Student: A phenylalanine on a loop near the start of the target's chain stands out in this site. The target is a hemerythrin-like domain-containing protein from Bacteroidota, with this sequence: MSKEFFIWRDNFSVGNQIIDDQHKKLIAIINRLYQSYMDKKQVDEISSIMKELADYTRYHFTTEENLIREKKYPFIAEHIKEHDFFIEELRNFKEQFDSSPSILTLKVMTFLQKWLKEHILVNDQKYKEYIVR

The starting design is a 94-residue minibinder: MEEIAENLAEILRDNPSAREAFEKAREEIKGSDSLEEAEEIVEEFRDSVDDEDWDANFLFFILPGLLKGAGISLREFKRFMDRILEEGERLLRQ

How do they meet?

Tutor: Your phenylalanine, Phe5, lies against Phe58 and Phe61 of the binder's fourth helix, while the binder's first helix reaches the target's Leu106, Lys107 and Thr110. All structures and binding outcomes here are computed, not measured. Each variant is compared with the baseline, the best design so far.

Student: In your view, is changing the binder's glutamate 3 to phenylalanine, glutamate 52 to glutamine and phenylalanine 61 to glutamate a gain or a loss?

Tutor: A large predicted loss, with no reliable pose. In the baseline, Glu3 grazes the target's Lys107, Glu52 meets Arg9, and Phe61 nestles among Lys3, Glu4, Phe5 and Tyr34. Putting a charge against those rings is a plausible cause, though untested alone.

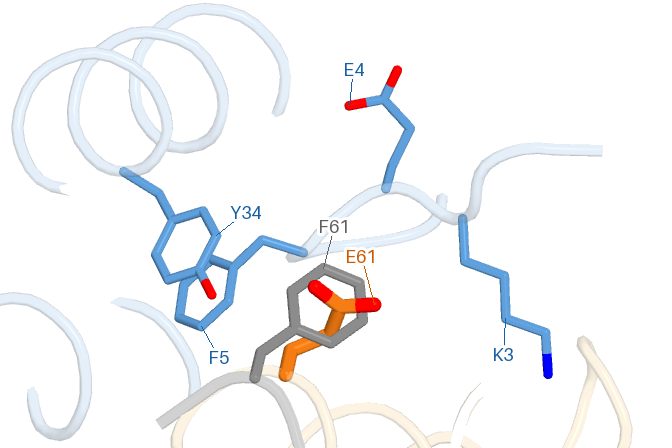
Phenylalanine 61 to glutamate near the target's Phe5 and Tyr34, with the old side chain gray, the new one orange and target residues blue. Dashes in these pictures mark polar contacts in a single prediction; a bond that most other predictions lack is treated as absent in the text.

Student: Does glycine 69 to arginine hurt or help?

Tutor: It hurts predicted binding. This loop position trades a backbone hydrogen bond to the target's Ser102 for contact with Tyr37. A charged side chain may suit this largely nonpolar patch poorly.

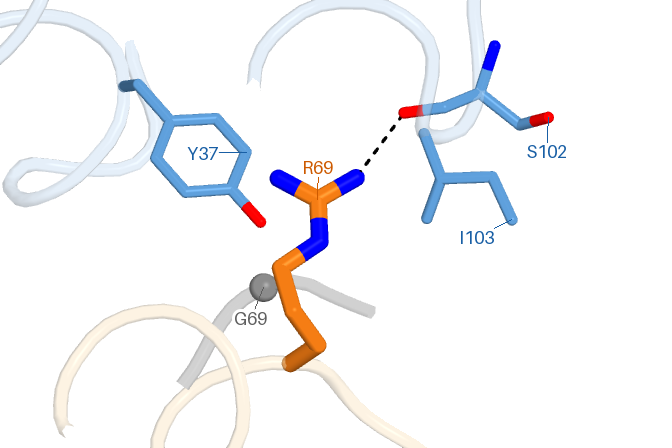
Glycine 69 to arginine beside the target's Tyr37, Ser102 and Ile103.

Student: Does the glutamate 10 to arginine variant gain or lose affinity?

Tutor: Neither; predicted affinity is about the same, so the baseline stays. This first-helix position loses its salt bridge to the target's Lys114 and finds no steady partner, suggesting the bridge matters little.

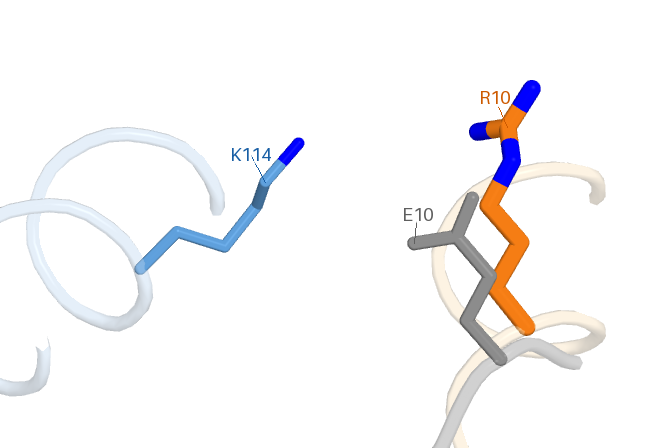
Glutamate 10 to arginine near the target's Lys114.

Student: Explain what phenylalanine 58 to tyrosine, phenylalanine 61 to isoleucine and glycine 69 to serine do together.

Tutor: They impair modelled binding. Tyr58 adds a hydrogen bond to the target's Thr110, but Ile61 no longer reaches Lys3 or Glu4, and Ser69 only brushes Tyr37 and Ser102, without the earlier backbone bond. The blame cannot be apportioned.

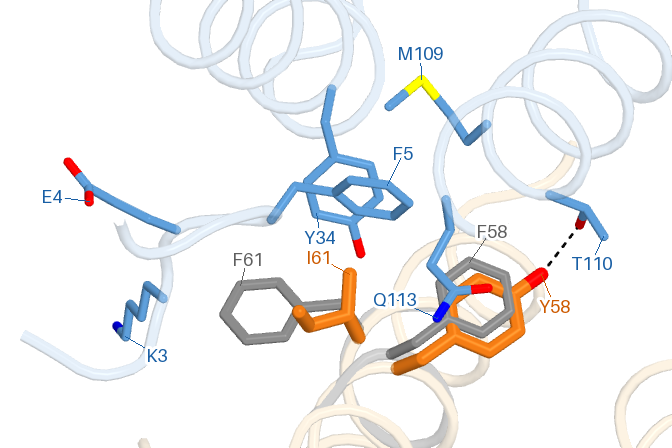
Phenylalanine 58 to tyrosine and phenylalanine 61 to isoleucine, with the target's Phe5, Tyr34 and Thr110.

Student: What does tryptophan 54 to methionine do to affinity?

Tutor: It raises predicted affinity and becomes the baseline. On the fourth helix, tryptophan touches the target's Phe6, Phe12, Gln113 and Lys117; methionine keeps Phe12 and Lys117 and adds Arg9. A smaller hydrophobic side chain may settle more easily here, though hydrogen bonds elsewhere also shift.

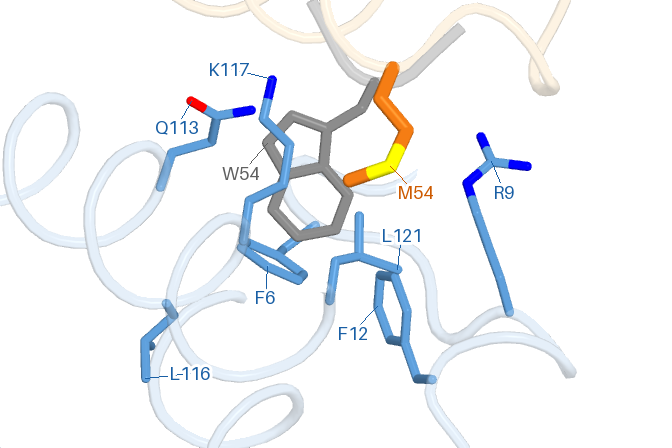
Tryptophan 54 to methionine among the target's Phe6, Arg9, Phe12 and Lys117.

Student: Hypothetically, would the binder hold the target more or less tightly with asparagine 7 to phenylalanine, glycine 65 to alanine and alanine 70 to proline?

Tutor: More tightly, by prediction, and all three enter the baseline. Phe7, on the first helix, extends from the target's Thr110 to Lys114. Ala65 keeps its backbone bond to Tyr37 and now leans on that residue. Pro70, in a loop, trades its own bond to Tyr37 for contact with Ile103 and Leu106. Added nonpolar contact probably helps, but no single replacement earns the credit.

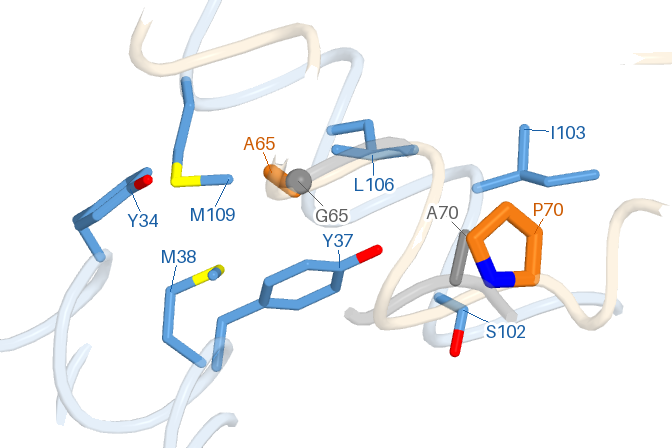
Glycine 65 to alanine and alanine 70 to proline near the target's Tyr37, Ile103 and Leu106.

Student: Is arginine 46 to tryptophan with isoleucine 62 to methionine a gain or a loss?

Tutor: A computed loss. Position 46, on the third helix, keeps its backbone bond to the target's Lys3, and position 62, on the fourth, still touches Leu106. These contacts don't explain the drop.

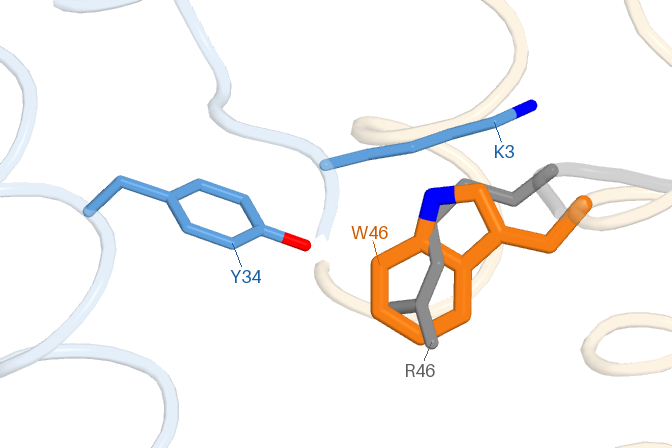
Arginine 46 to tryptophan near the target's Lys3 and Tyr34.

Student: Does arginine 46 to tryptophan alone hurt or help?

Tutor: It hurts predicted binding greatly. The ring now rests against the target's Lys3, but the binder's Glu3 and Glu52 lose their salt bridges to the target's Lys107 and Arg9. A bulky ring here may unsettle the wider interface, and Met62 may soften the damage in the previous variant.

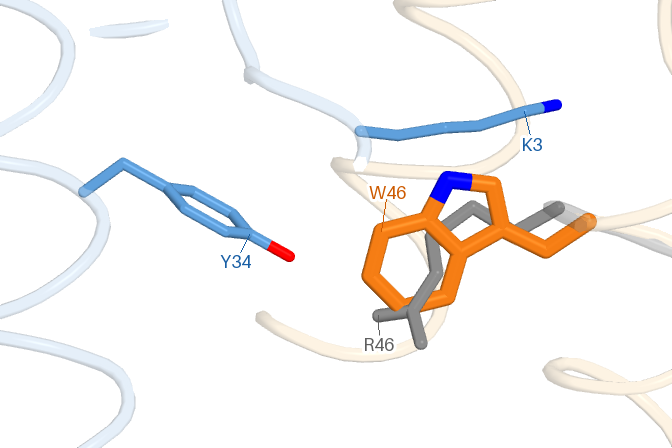
Arginine 46 to tryptophan on its own, with the target's Lys3 and Tyr34.

Student: With phenylalanine 7 to tyrosine, arginine 46 to tyrosine and aspartate 51 to phenylalanine, is affinity gained or lost?

Tutor: Much predicted affinity is lost, and no dependable pose emerges. The baseline's Asp51, in a loop, touches the target's Lys3 and Ile7 and makes a backbone bond to Arg9. Removing its charge between basic residues could hurt, as could another ring at 46, but the effects are inseparable.

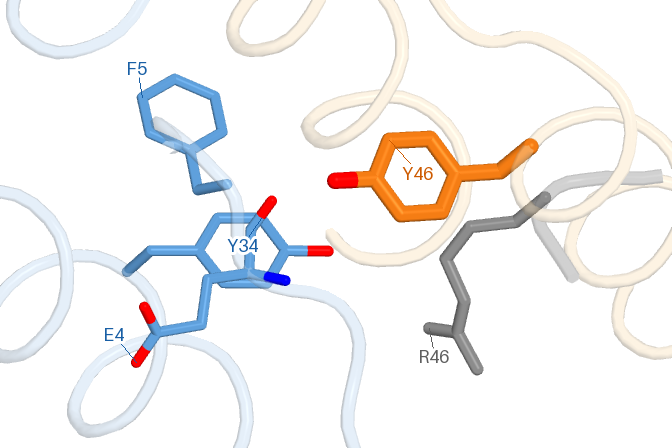
Arginine 46 to tyrosine, laid onto the baseline's pose, near the target's Glu4, Phe5 and Tyr34.

Student: Explain what phenylalanine 58 to isoleucine does to binding.

Tutor: It impairs modelled binding. Phenylalanine spans the target's Phe5, Thr110 and Gln113, whereas isoleucine reaches only Gln113. The binder's Ile62 takes over the missing contacts, but its Asn57 loses hydrogen bonds to the target's backbone at Glu4 and Phe5. The ring's reach seems to matter beyond simple hydrophobicity.

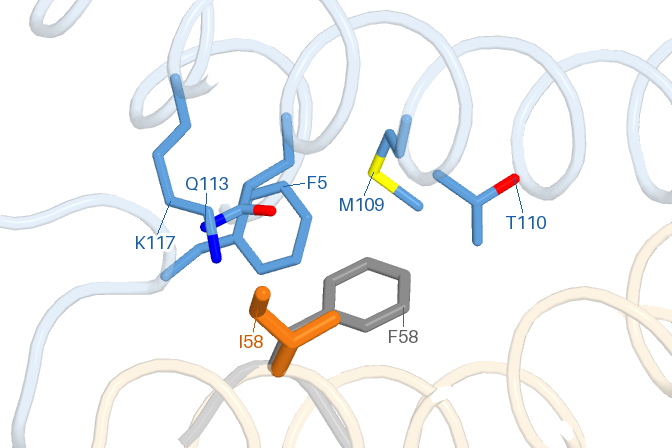
Phenylalanine 58 to isoleucine among the target's Phe5, Thr110 and Gln113.

Student: What do arginine 46 to tryptophan and proline 64 to lysine do to affinity?

Tutor: They lower it sharply in the prediction. Trp46 lies against the target's Lys3 and Phe5 but loses the backbone bond, and Lys64 meets Met38, which proline only skims. Meanwhile the binder's Asp51 lets go of the target's Lys3, Ile7 and Arg9. Tryptophan is costly alone, so lysine's share is unclear.

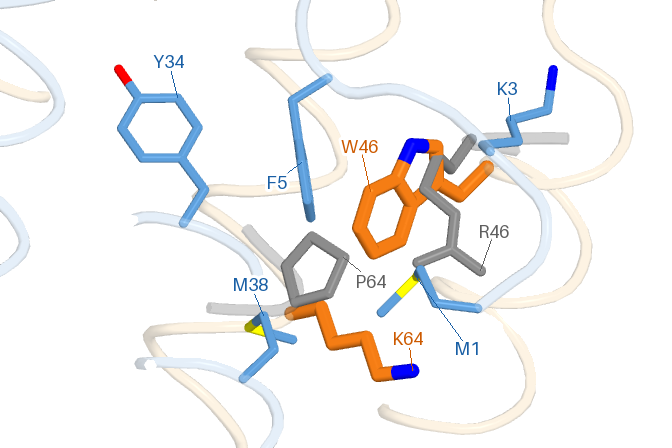
Arginine 46 to tryptophan and proline 64 to lysine, with the target's Lys3, Phe5 and Met38.

Student: Would phenylalanine 7 to asparagine with lysine 68 to glutamate give a worse binder or a better one?

Tutor: A worse one, as computed. Glu68, on the fourth helix, stays against the target's Met38 and forms a salt bridge with Lys40, while Asn7 keeps Thr110 but loses Lys114. Losing the ring may outweigh the new bridge, though neither replacement is isolated.

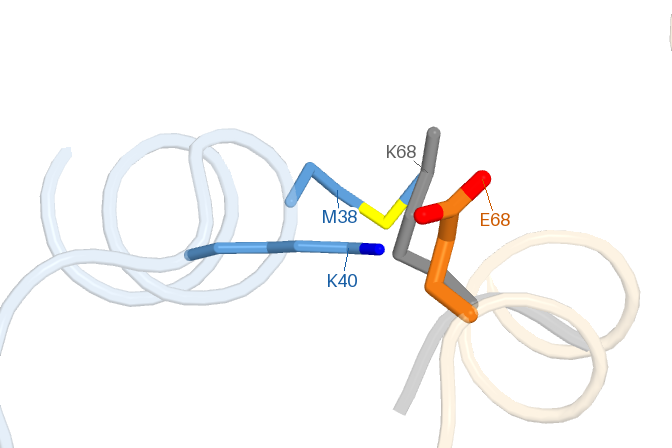
Lysine 68 to glutamate beside the target's Met38 and Lys40.

Student: Is isoleucine 62 to methionine with glycine 69 to leucine a gain or a loss?

Tutor: A predicted gain, and both join the baseline. Met62 stays on the target's Leu106. Where glycine offers a backbone bond to Ser102, Leu69 covers Ser102, Ile103 and Leu106, a patch that plausibly suits leucine better than arginine. The binder's Met54 and Asp55 also gain hydrogen bonds to the target's Gln113. The credit belongs to the pair.

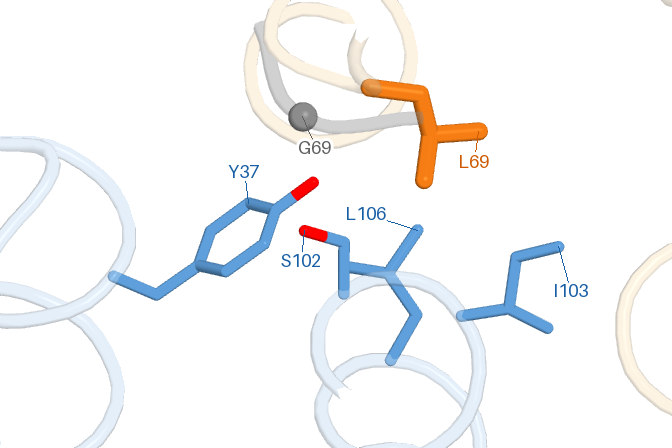
Glycine 69 to leucine near the target's Ser102, Ile103 and Leu106.

Student: Do aspartate 51 to asparagine, methionine 54 to phenylalanine and lysine 68 to leucine hurt or help?

Tutor: Neither, by prediction, so none is kept. Asn51 trades a backbone bond to the target's Arg9 for a bond to Ser2's backbone. Phe54 keeps Phe6, Phe12 and Lys117 but loses Arg9, and Leu68 keeps Tyr37 and Met38. These swaps look tolerated, although opposing effects could cancel.

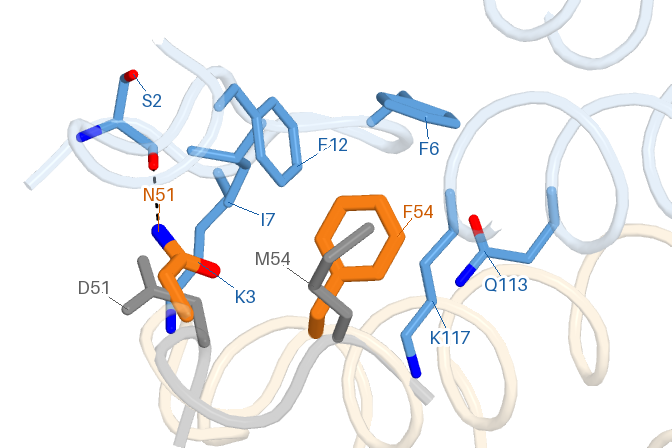
Methionine 54 to phenylalanine and aspartate 51 to asparagine, with the target's Ser2, Phe6, Ile7 and Phe12.

Student: Does the glutamate 3 to aspartate variant gain or lose affinity?

Tutor: Neither; computed affinity is conserved, and glutamate stays. The shorter acid still touches the target's Lys107 but forms no salt bridge, so that bridge probably contributes little.

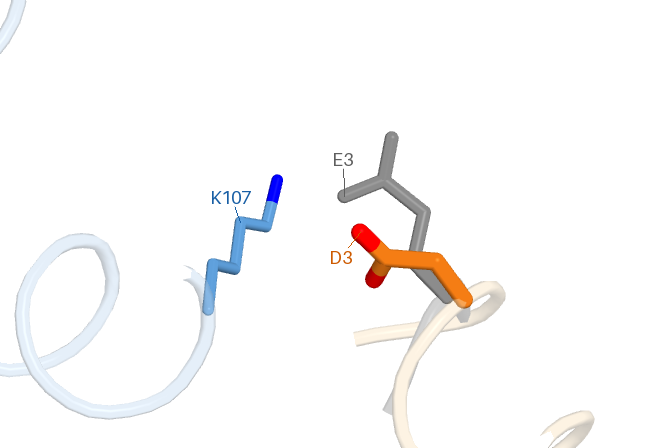
Glutamate 3 to aspartate beside the target's Lys107.

Student: Explain what lysine 68 to leucine does on its own.

Tutor: It leaves predicted binding essentially unchanged, and lysine stays. Both side chains rest against the target's Tyr37 and Met38, suggesting that lysine serves here through its hydrocarbon stem.

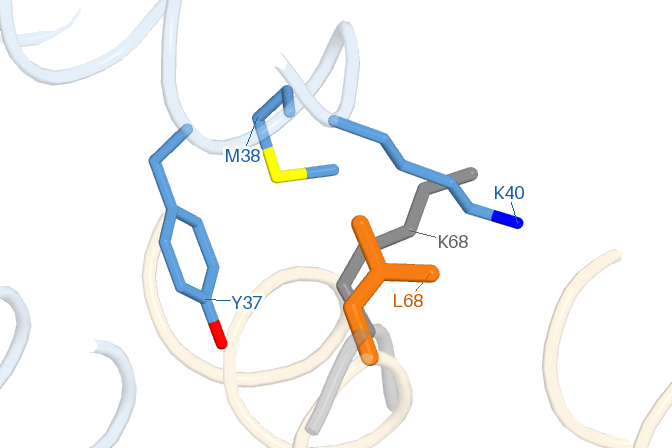
Lysine 68 to leucine near the target's Tyr37, Met38 and Lys40.

Student: What does glutamate 52 to aspartate do to affinity?

Tutor: Nothing meaningful; modelled affinity holds steady, as does the baseline. This loop residue loses its salt bridge to the target's Arg9 but keeps the backbone bond, which may be enough.

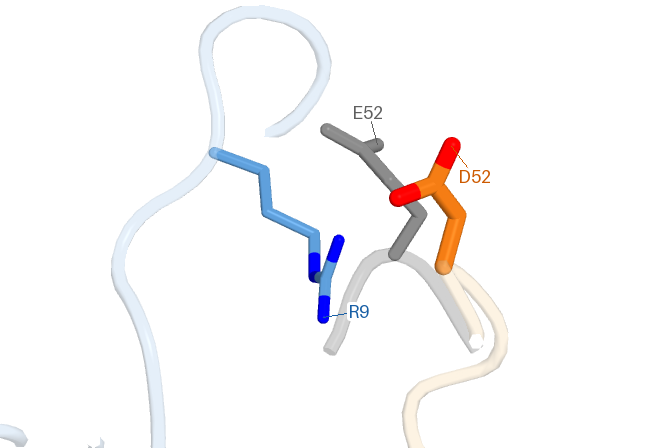
Glutamate 52 to aspartate beside the target's Arg9.

Student: Would phenylalanine 7 to tyrosine weaken the binder's hold on the target or strengthen it?

Tutor: Neither, in the prediction, so phenylalanine remains. Either ring lies across the target's Thr110, Gln113 and Lys114, and the hydroxyl adds no bond to the target. This hints that the earlier loss involving Tyr7 comes from positions 46 or 51, although the baseline differs.

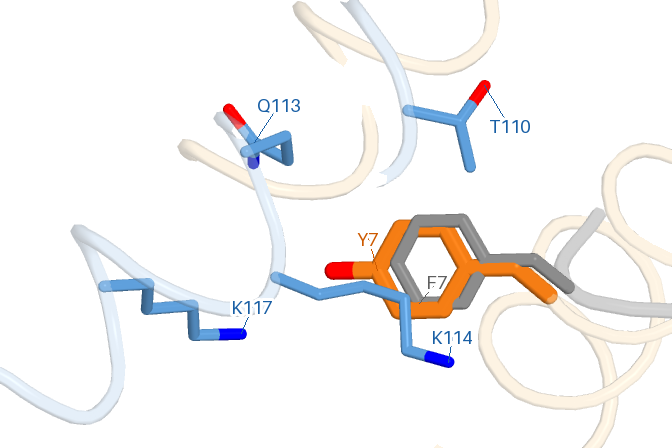
Phenylalanine 7 to tyrosine against the target's Thr110, Gln113 and Lys114.

Student: Is isoleucine 4 to tyrosine a gain or a loss?

Tutor: A predicted loss. This first-helix position keeps the target's Leu106 and gains a hydrogen bond to Thr110, but leaves Lys107. The binder's Phe7, Met54 and Asp55 also lose contacts with the target's Gln113, so the larger ring may push its neighbors out of place.

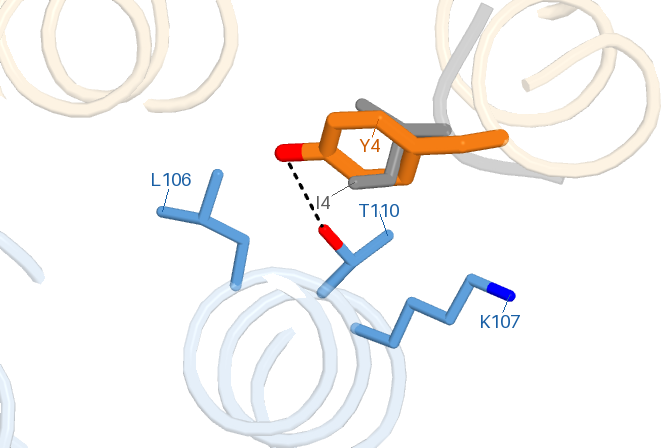
Isoleucine 4 to tyrosine near the target's Leu106, Lys107 and Thr110.

Student: Which design comes out best overall?

Tutor: The one carrying Phe7, Met54, Met62, Ala65, Leu69 and Pro70. It is predicted to bind far better than the start, with a confidently modelled interface. Its sequence is: MEEIAEFLAEILRDNPSAREAFEKAREEIKGSDSLEEAEEIVEEFRDSVDDEDMDANFLFFMLPALLKLPGISLREFKRFMDRILEEGERLLRQ

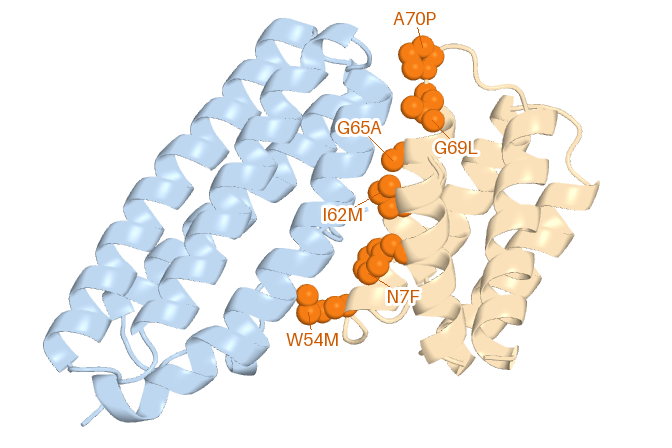
The final complex, with the target pale blue, the binder pale orange and side chains that differ from the start as orange spheres.

Student: So what does this target want from a binder?

Tutor: The predictions favor a nonpolar face centered on the fourth helix. Phenylalanines at binder positions 58 and 61 flank the target's Phe5, with the evidence clearest for 58. Methionine at 54 fits beside the target's Phe6 and Phe12 better than tryptophan. On the first helix, they favor a compact isoleucine at 4 and an aromatic ring at 7. Met62, Ala65, Leu69 and Pro70 cover the target's patch from Tyr37 to Leu106, though they are supported only in combinations.

They also favor keeping Arg46, and avoiding aromatic rings there, tyrosine at 4, arginine at 69 and probably a charge at 61. Salt bridges from positions 3, 10 and 52 each appear dispensable, and a new hydrogen bond or salt bridge is not expected to ensure a gain when the surrounding fit suffers.